The target was a DUF302 domain-containing protein from Acidihalobacter, possibly a single domain of it: MGRQLAAVGLLTTVATTTAFAAGTAFVSQASHQGFNATVSALKRSVASNGLMVMGKINQQRILSMTGLQLKGAESFLVGNPTVGKKLFAMDPAVGAVIPARMYVWVKGGTTYVGYFEPSHLMGSINPKLTMPGKMMDKKFAAIAHDATR

The starting design was a 65-residue minibinder: MTTKEKAKAILRKVIEKTKDPEVKEQAEDVILAIDKTGNDEEIRAMLKMFSMMYPDVFKKIVGNA

In silico complex, binder last:
């Protein structure tokens, strides 16, 4: 009891370190629609915002091979090749985070859309990419809003 | 024909002839994306990206474009 309480004292010092913790850039919201309708709305909104779905990973299908049965989980790589050209010319390390991922999943019967803010991810690679990333943040917020109506 | 009109015509031919619902949906979405840009370079890049995603379908339906 006393030895574990001393170890718990270190947890109180971890609580004071939250003043240094970077905020999470993960944005998520519940959809008013089922999984398939949310995915369809997301793909159309990506297109309506002048972007392309450049690739996808169906985590539901992949993880079913392990015996895990998800109700829906799919990632979409979203971008624009011409914008990508400009960003890679500034810093090719940005390829670690672009094309940016948007994710659709089901939990507790509710479908969600989530993504990490492009400005946060790109700015963590190179601070000069924060402002281009903020322009992408606006588009991604609009896409998530349209997908979850 | 403008670059936009040429690109959309090619994608509409893919929509008309493809049996793959995924290819059809992607071609429809690329048409929508093309309508949101006035930049010919970006339009060509979007069509090129589509052709790279579905090379066998694009070659079969469009041929030597």
């Amino acid at each position: 009891m006393g030895r574990q309480l001393a170890a718990v004292g270190l947890l109180t010092t971890v609580a004071t370190t939250t003043a240094f913790a970077a905020g999470t850039a993960f944005v998520s919201q519940a959809s008013h629609q089922g999984f398939n309708a949310t995915v369809s709305a997301l793909k159309r909104s990506v297109a309506s915002n002048g972007l392309m779905v450049m690739g996808k990973i169906n985590q539901q299908r992949i993880l079913s091979m392990t015996g895990l049965q998800l109700k829906g989980a799919e990632s979409f790589l979203v971008g624009n090749p011409t914008v990508g050209k400009k960003l890679f010319a500034m810093d090719p390390a940005v390829g670690a985070v672009i094309p940016a991922r948007m994710y659709v999943w089901v939990k507790g019967g509710t479908t969600y859309v989530g993504y990490f803010e492009p400005s946060h991810l790109m700015g963590s690679i190179n601070p000069k990419l924060t402002m281009p990333g903020k322009m992408m943040d606006k588009k991604f917020a609009a896409i998530a809003h349209d997908a979850t109506r | 024909m403008t670059t936009k009109e040429k690109a959309k015509a090619i994608l509409r031919k893919v929509i008309e002839k493809t049996k793959d619902p995924e290819v059809k949906e992607q071609a429809e979405d690329v048409i929508l994306a093309i309508d949101k840009t006035g930049n010919d370079e970006e339009i060509r890049a979007m069509l090129k990206m589509f052709s790279m995603m579905y090379p066998d379908v694009f070659k079969k339906i469009v041929g030597n474009a």

The site centred on a target strand offering hydrophobic Met52 and Met54, the backbone of Val53, and Lys56. It was flanked by a helix carrying Lys43, Arg44, Ala47 and Ser48, and by a patch formed by Asn80, Pro81 and Thr82. The binder faced it with its second and third helices. All structures and binding effects here came from computation, and none was measured.

Each candidate was made from the baseline, the best design up to that point, and compared with it. Changes were carried forward only when their candidate ranked higher.

## Candidate 1: positions 29 and 33

The changes p.Asp29Lys and p.Ala33Glu gave a large predicted loss. Binder Asp29 and Ala33 had both rested on target Ala47, with Ala33 also against Gly50. The candidate could not be placed reliably on the target. A long, charged side chain may have fitted poorly where alanine had sat, although the charge reversal at 29 could also have mattered.

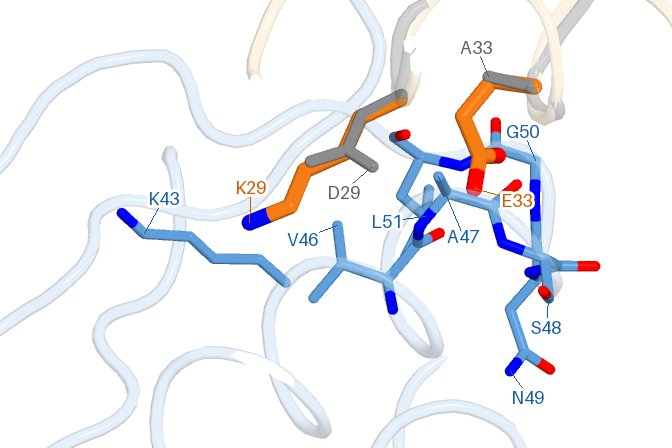
The changes p.Ala33Glu and p.Asp29Lys are overlaid on the earlier pose near target Lys43, Ala47 and Gly50, with old side chains gray, new ones orange and target residues blue. Only one of the repeated predictions is pictured each time, with dashes for its possible hydrogen bonds; the discussion ignores those that don't recur across predictions.

## Candidate 2: positions 25, 32 and 42

With p.Glu25Ile, p.Leu32Ala and p.Glu42Asp, the design ranked far lower. In the baseline, binder Glu25 paired with target Lys43, Leu32 covered target Ala47 and Ser48, and Glu42 hydrogen-bonded to target Asn80. No dependable complex emerged. Removing a salt bridge and trimming a hydrophobic side chain were plausible costs, but neither was tested alone.

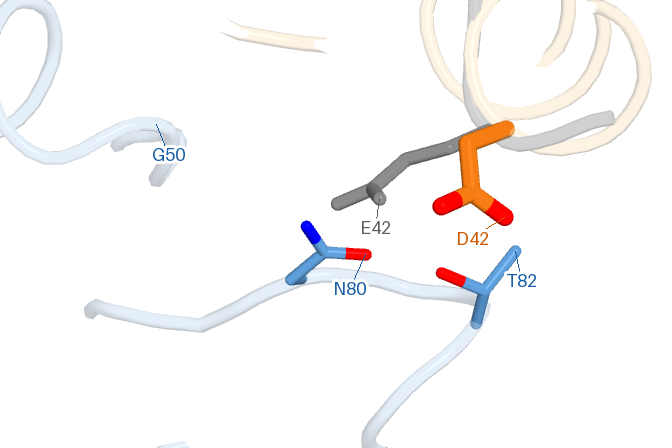
The change p.Glu42Asp is shown beside target Gly50, Asn80 and Thr82.

## Candidate 3: positions 32, 33 and 46

Combining p.Leu32Thr, p.Ala33Asn and p.Met46Gln was predicted to diminish binding sharply. Binder Leu32 and Ala33 had met the target around Ala47, while Met46 lay on target Met52. All three became polar, and the binding arrangement was left uncertain. Burying polar groups without hydrogen-bond partners is costly, which may explain the result.

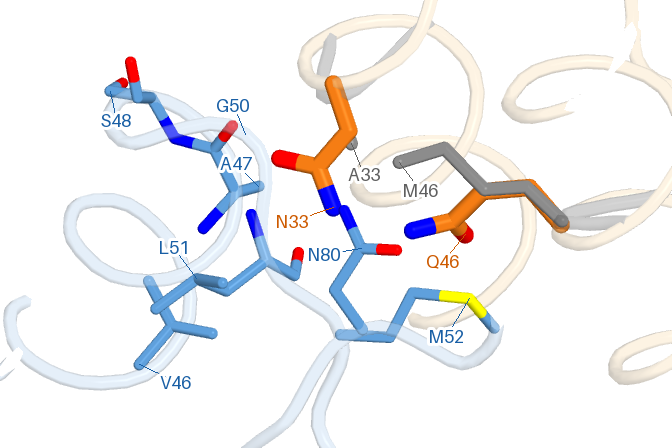
The changes p.Ala33Asn and p.Met46Gln are overlaid on the earlier pose near target Ala47, Gly50 and Met52.

## Candidate 4: positions 25, 26 and 36

Predicted affinity was lower after p.Glu25Ile, p.Gln26Glu and p.Lys36Arg. Binder Ile25 could not keep the salt bridge to target Lys43. Glu26 lost the hydrogen bond to the target's Val53 backbone and only grazed Lys43 and Lys56; unlike glutamine, glutamate has no side-chain amide to donate such a bond. Binder Arg36 added a hydrogen bond to the backbone of target Ser48, but that apparently did not compensate.

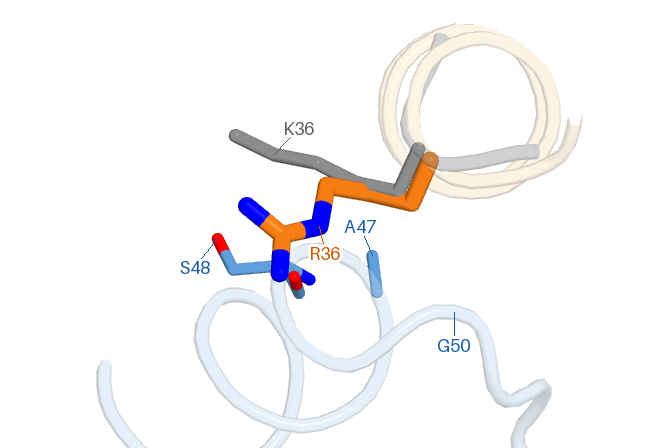
The change p.Lys36Arg is shown with target Ala47, Ser48 and Gly50.

## Candidate 5: positions 33, 42 and 46

The set p.Ala33Gln, p.Glu42Asp and p.Met46Trp ranked far below the baseline. The original residues had touched target Ala47 and Gly50, Asn80 and Thr82, and Met52, respectively. Their replacements had no trustworthy modelled contacts. Crowding by the larger side chains at 33 and 46 was one possible cause.

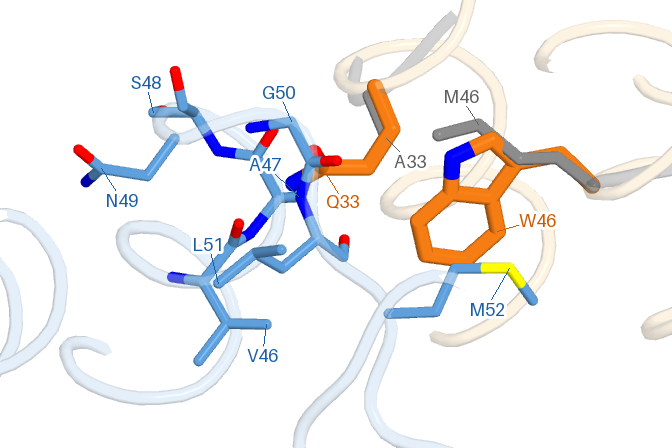
The changes p.Ala33Gln and p.Met46Trp are overlaid on the earlier pose by target Ala47, Gly50 and Met52.

## Candidate 6: positions 33 and 45

Pairing p.Ala33Ser with p.Ala45Ile produced a large predicted loss. Binder Ala33 had sat against target Ala47 and Gly50, and Ala45 had just brushed target Pro81 and Thr82. The candidate found no convincing placement. Serine adds only a hydroxyl, so polarity at 33 or the branched bulk at 45 might have been responsible.

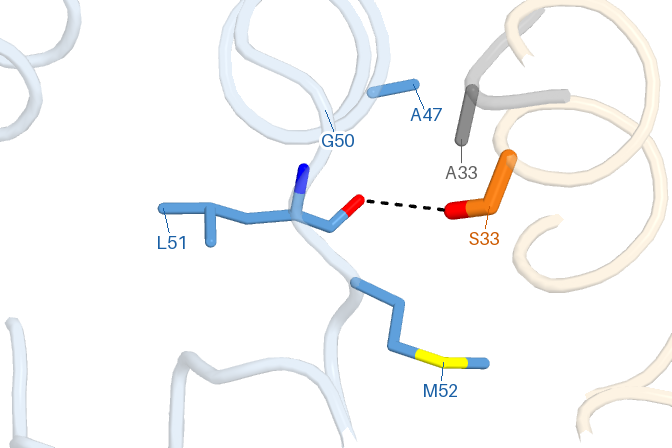
The change p.Ala33Ser is shown among target Ala47, Gly50, Leu51 and Met52.

## Candidate 7: positions 36, 46 and 49

Together, p.Lys36Phe, p.Met46Phe and p.Met49Phe were predicted to boost binding, and this became the baseline. Binder Phe36 covered target Ala47 as well as Ser48. Phe46 kept the contact with target Met52 and extended to Asn80 and Pro81, while Phe49 stayed on target Met52 and Met54 but left Pro81. Rigid aromatic rings pack well against methionine, which probably suited this strand, though no single ring could be credited.

The binder also shifted. Its Glu22 lost a salt bridge to target Lys56, and its Asp29 and Ala33 left target Ala47. Binder Asp29 now lay against target Lys43, and binder Glu25 against Lys56, close to the like charge of target Glu74.

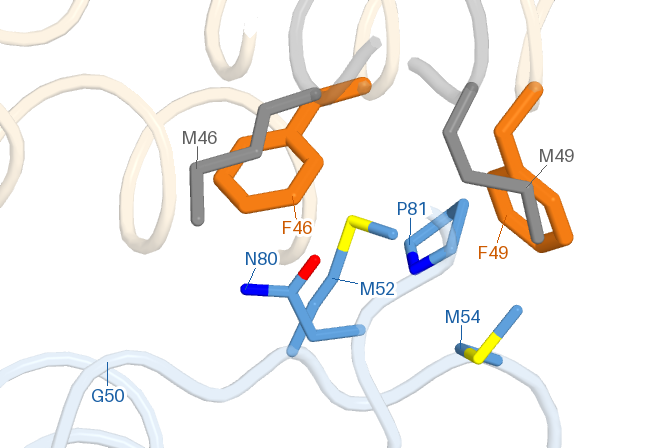
The changes p.Met46Phe and p.Met49Phe are shown with target Met52, Met54, Asn80 and Pro81.

## Candidate 8: positions 29, 41 and 46

After p.Asp29Gln, p.Glu41Met and p.Phe46Ser, predicted affinity was far lower. Binder Asp29 had formed a salt bridge with target Lys43, and Phe46 had spanned target Met52, Asn80 and Pro81, whereas Glu41 had no consistent partner. The complex could not be modelled with confidence. Losing the charge at 29 and the ring at 46 seemed the likelier causes.

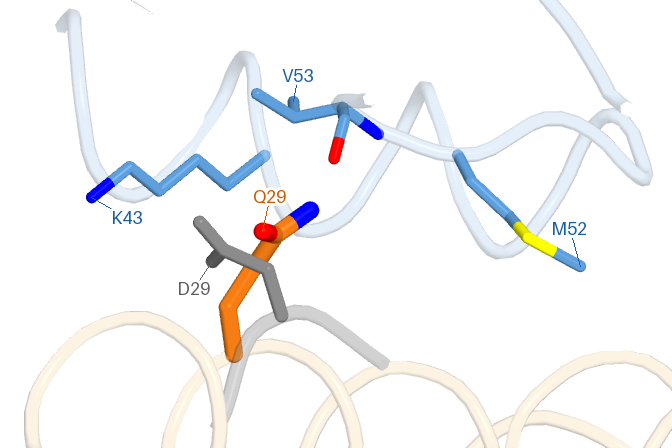
The change p.Asp29Gln is shown near target Lys43, Met52 and Val53.

## Candidate 9: positions 42 and 49

The candidate with p.Glu42Tyr and p.Phe49Ile ranked much lower. Binder Tyr42 lay against target Asn80 and Thr82 without the former hydrogen bond to Asn80. Ile49 kept target Met52 but exchanged Met54 for Pro81, and binder Asp29 came away from target Val53. The new packing apparently could not replace the hydrogen bond and the coverage of the strand.

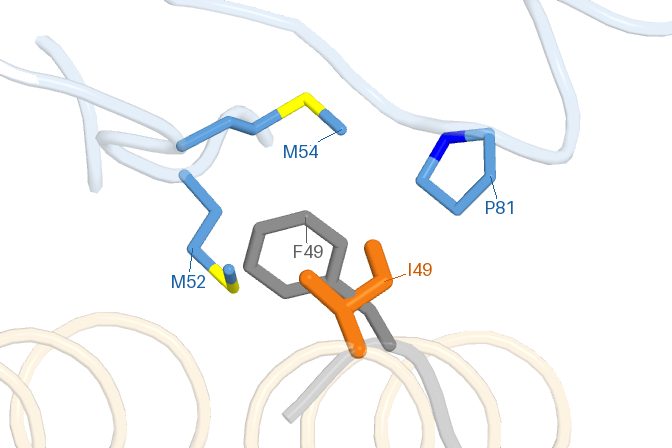
The change p.Phe49Ile is shown with target Met52, Met54 and Pro81.

## Candidate 10: positions 32, 41 and 49

Introducing p.Leu32Trp, p.Glu41His and p.Phe49Trp brought a steep predicted loss. Binder Leu32 had fitted against target Lys43, Arg44 and Ala47, and Phe49 against the strand's methionines; Glu41 had made no lasting contact. Two tryptophans may have been too bulky together, but there was no reliable structure to confirm this.

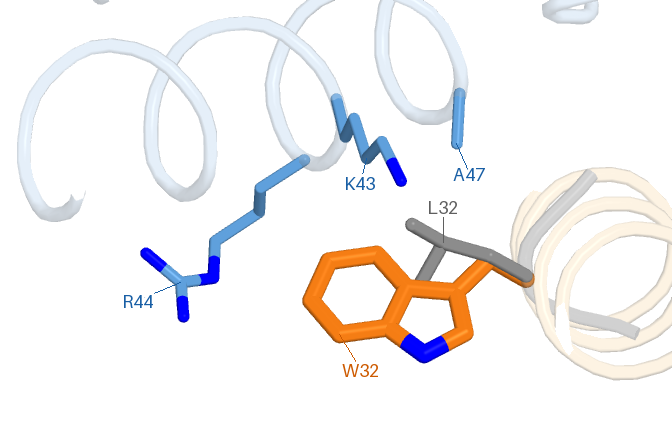
The change p.Leu32Trp is shown beside target Lys43, Arg44 and Ala47.

## Candidate 11: positions 30 and 53

The changes p.Val30Ala and p.Met53Lys gave a predicted gain, and both were kept. Binder Ala30 retained only a glancing contact with target Met52, where valine had packed. Binder Lys53 hydrogen-bonded to the backbone of target Met54, a residue the old methionine had scarcely reached. Binder Gln26 also settled onto Met54, and Ala45 onto target Pro81. The new bond may have helped, as may the room freed at 30.

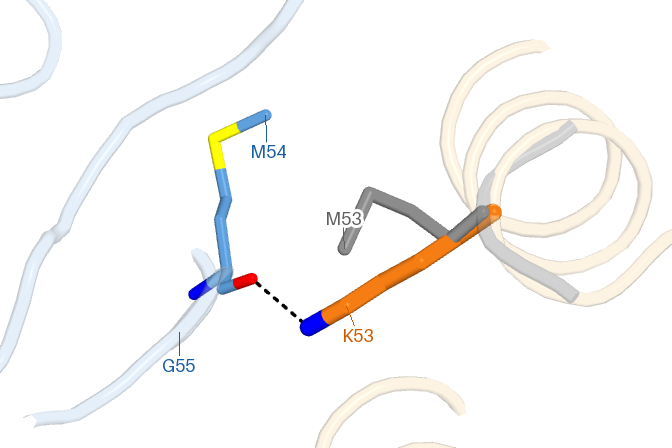
The change p.Met53Lys is shown next to target Met54 and Gly55.

## Candidate 12: positions 26 and 36

With p.Gln26Asn and p.Phe36His, predicted affinity was lower. Binder Asn26, one methylene shorter than glutamine, lost both the bond to target Val53 and the packing on Met54, and merely brushed Lys56. Binder His36 held target Ala47 and Ser48 but not Arg44. Reduced reach at both positions seemed to outweigh a new salt bridge from binder Asp29 to target Lys56.

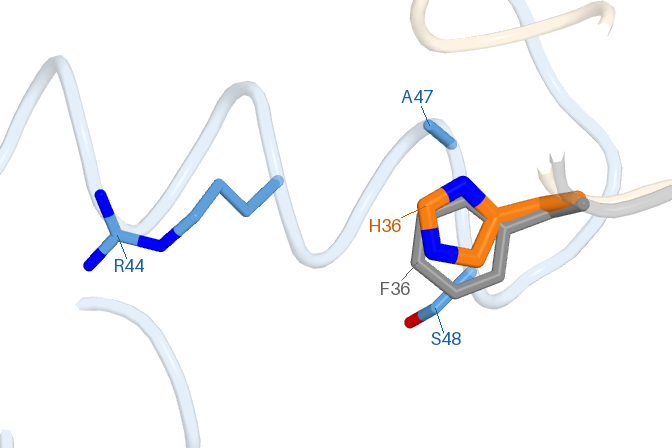
The change p.Phe36His is shown with target Arg44, Ala47 and Ser48.

## Candidate 13: positions 26, 36 and 42

The combination of p.Gln26Ile, p.Phe36Leu and p.Glu42Leu was predicted to diminish binding greatly. Binder Gln26 and Glu42 had hydrogen-bonded to target Val53 and Asn80, which aliphatic side chains cannot do, and Phe36 had covered the target helix. No credible binding mode was found, perhaps because both polar anchors went along with the ring.

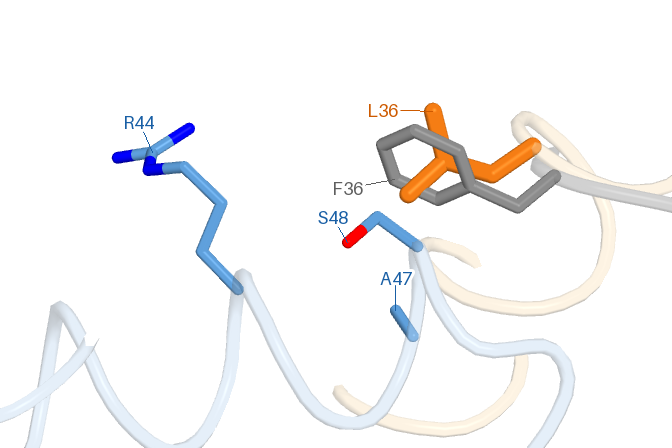
The change p.Phe36Leu is shown near target Arg44, Ala47 and Ser48.

## Candidate 14: positions 46 and 49

Making p.Phe46Trp and p.Phe49Leu left the design ranked far lower. The binder's two phenylalanines had shared target Met52, with Phe46 also reaching Asn80 and Pro81, and Phe49 reaching Met54. The candidate's placement was unresolved. Both replacements were hydrophobic, suggesting that shape mattered here as well as nonpolar character.

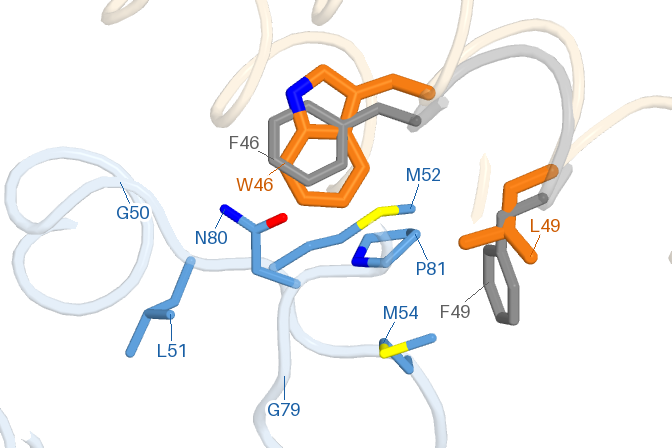
The changes p.Phe46Trp and p.Phe49Leu are shown around target Met52, Met54, Asn80 and Pro81.

## Candidate 15: positions 16, 37 and 42

Carrying p.Glu16Ser, p.Thr37Ala and p.Glu42Asp, the candidate ranked higher and became the baseline. Binder Asp42 hydrogen-bonded to both target Asn80 and Thr82, where glutamate had bonded only to Asn80, and binder Glu41 came to rest on Thr82. Positions 16 and 37 had no persistent target contact before or after, so contacts could not explain any part they played. The shorter acid plausibly fitted this patch better. It had also appeared in candidates 2 and 5, where the accompanying changes or the earlier pose may have masked any benefit.

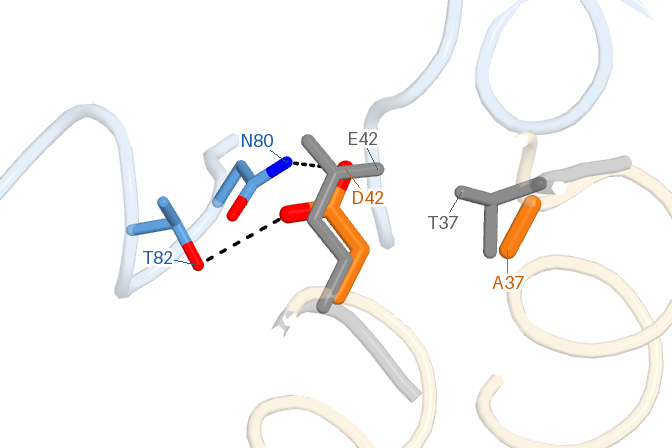
The changes p.Glu42Asp and p.Thr37Ala are shown with target Asn80 and Thr82.

## Candidate 16: positions 26, 41 and 49

The changes p.Gln26Tyr, p.Glu41Tyr and p.Phe49Trp led to a large predicted loss. Binder Tyr26 left target Val53 and Met54 for Gly55 and Lys56, bonding to the latter's backbone. Tyr41 still touched target Thr82, and Trp49 both methionines. However, binder Ala45 lost target Pro81, and Lys53 lost its bond to target Met54. The larger rings may have eased their neighbours away from the target.

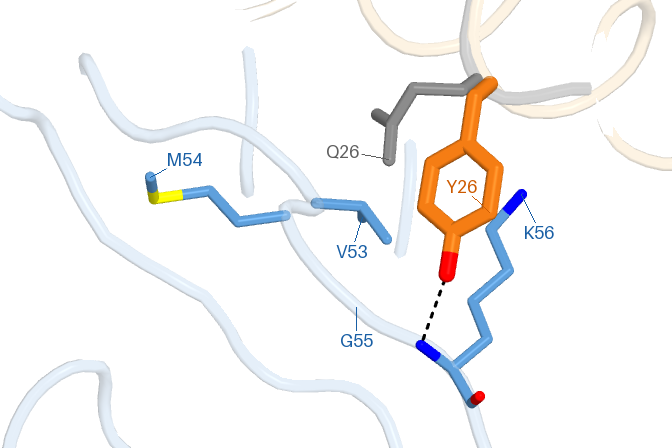
The change p.Gln26Tyr is shown along target Val53, Met54, Gly55 and Lys56.

## The resulting design

Candidate 15 was the best overall and ranked far higher than the start. It carried p.Glu16Ser, p.Val30Ala, p.Lys36Phe, p.Thr37Ala, p.Glu42Asp, p.Met46Phe, p.Met49Phe and p.Met53Lys, and its interface was predicted with confidence.

Its sequence was: MTTKEKAKAILRKVISKTKDPEVKEQAEDAILAIDFAGNDEDIRAFLKFFSMKYPDVFKKIVGNA

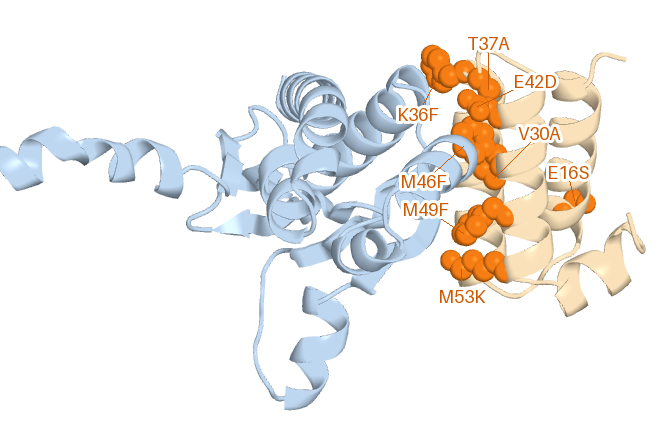
The whole final complex is shown with the target pale blue, the binder pale orange and side chains that differ from the start as orange spheres.

## What the target wanted

Changes always came in groups, so preferences at single positions remained inferences. The predictions favored an aromatic centre, with binder Phe46 and Phe49 covering target Met52, Met54 and Pro81. They also favored binder Leu32 and Phe36 against the target helix, and small alanines at 30, 33 and 45.

Around that centre, they favored polar side chains of suitable reach: binder Gln26 and Lys53 for the backbone of target Val53 and Met54, Asp42 for target Asn80 and Thr82, and the acids Glu25 and Asp29 for target Lys43, with Glu25 also pairing with Lys56.

They disfavored candidates with larger or polar residues at 33, a replacement for Gln26 or Leu32, or no acid at 25, 29 or 42. Once phenylalanine occupied 46 and 49, every candidate that exchanged either ring, whether for a polar residue, an aliphatic one or tryptophan, ranked far lower.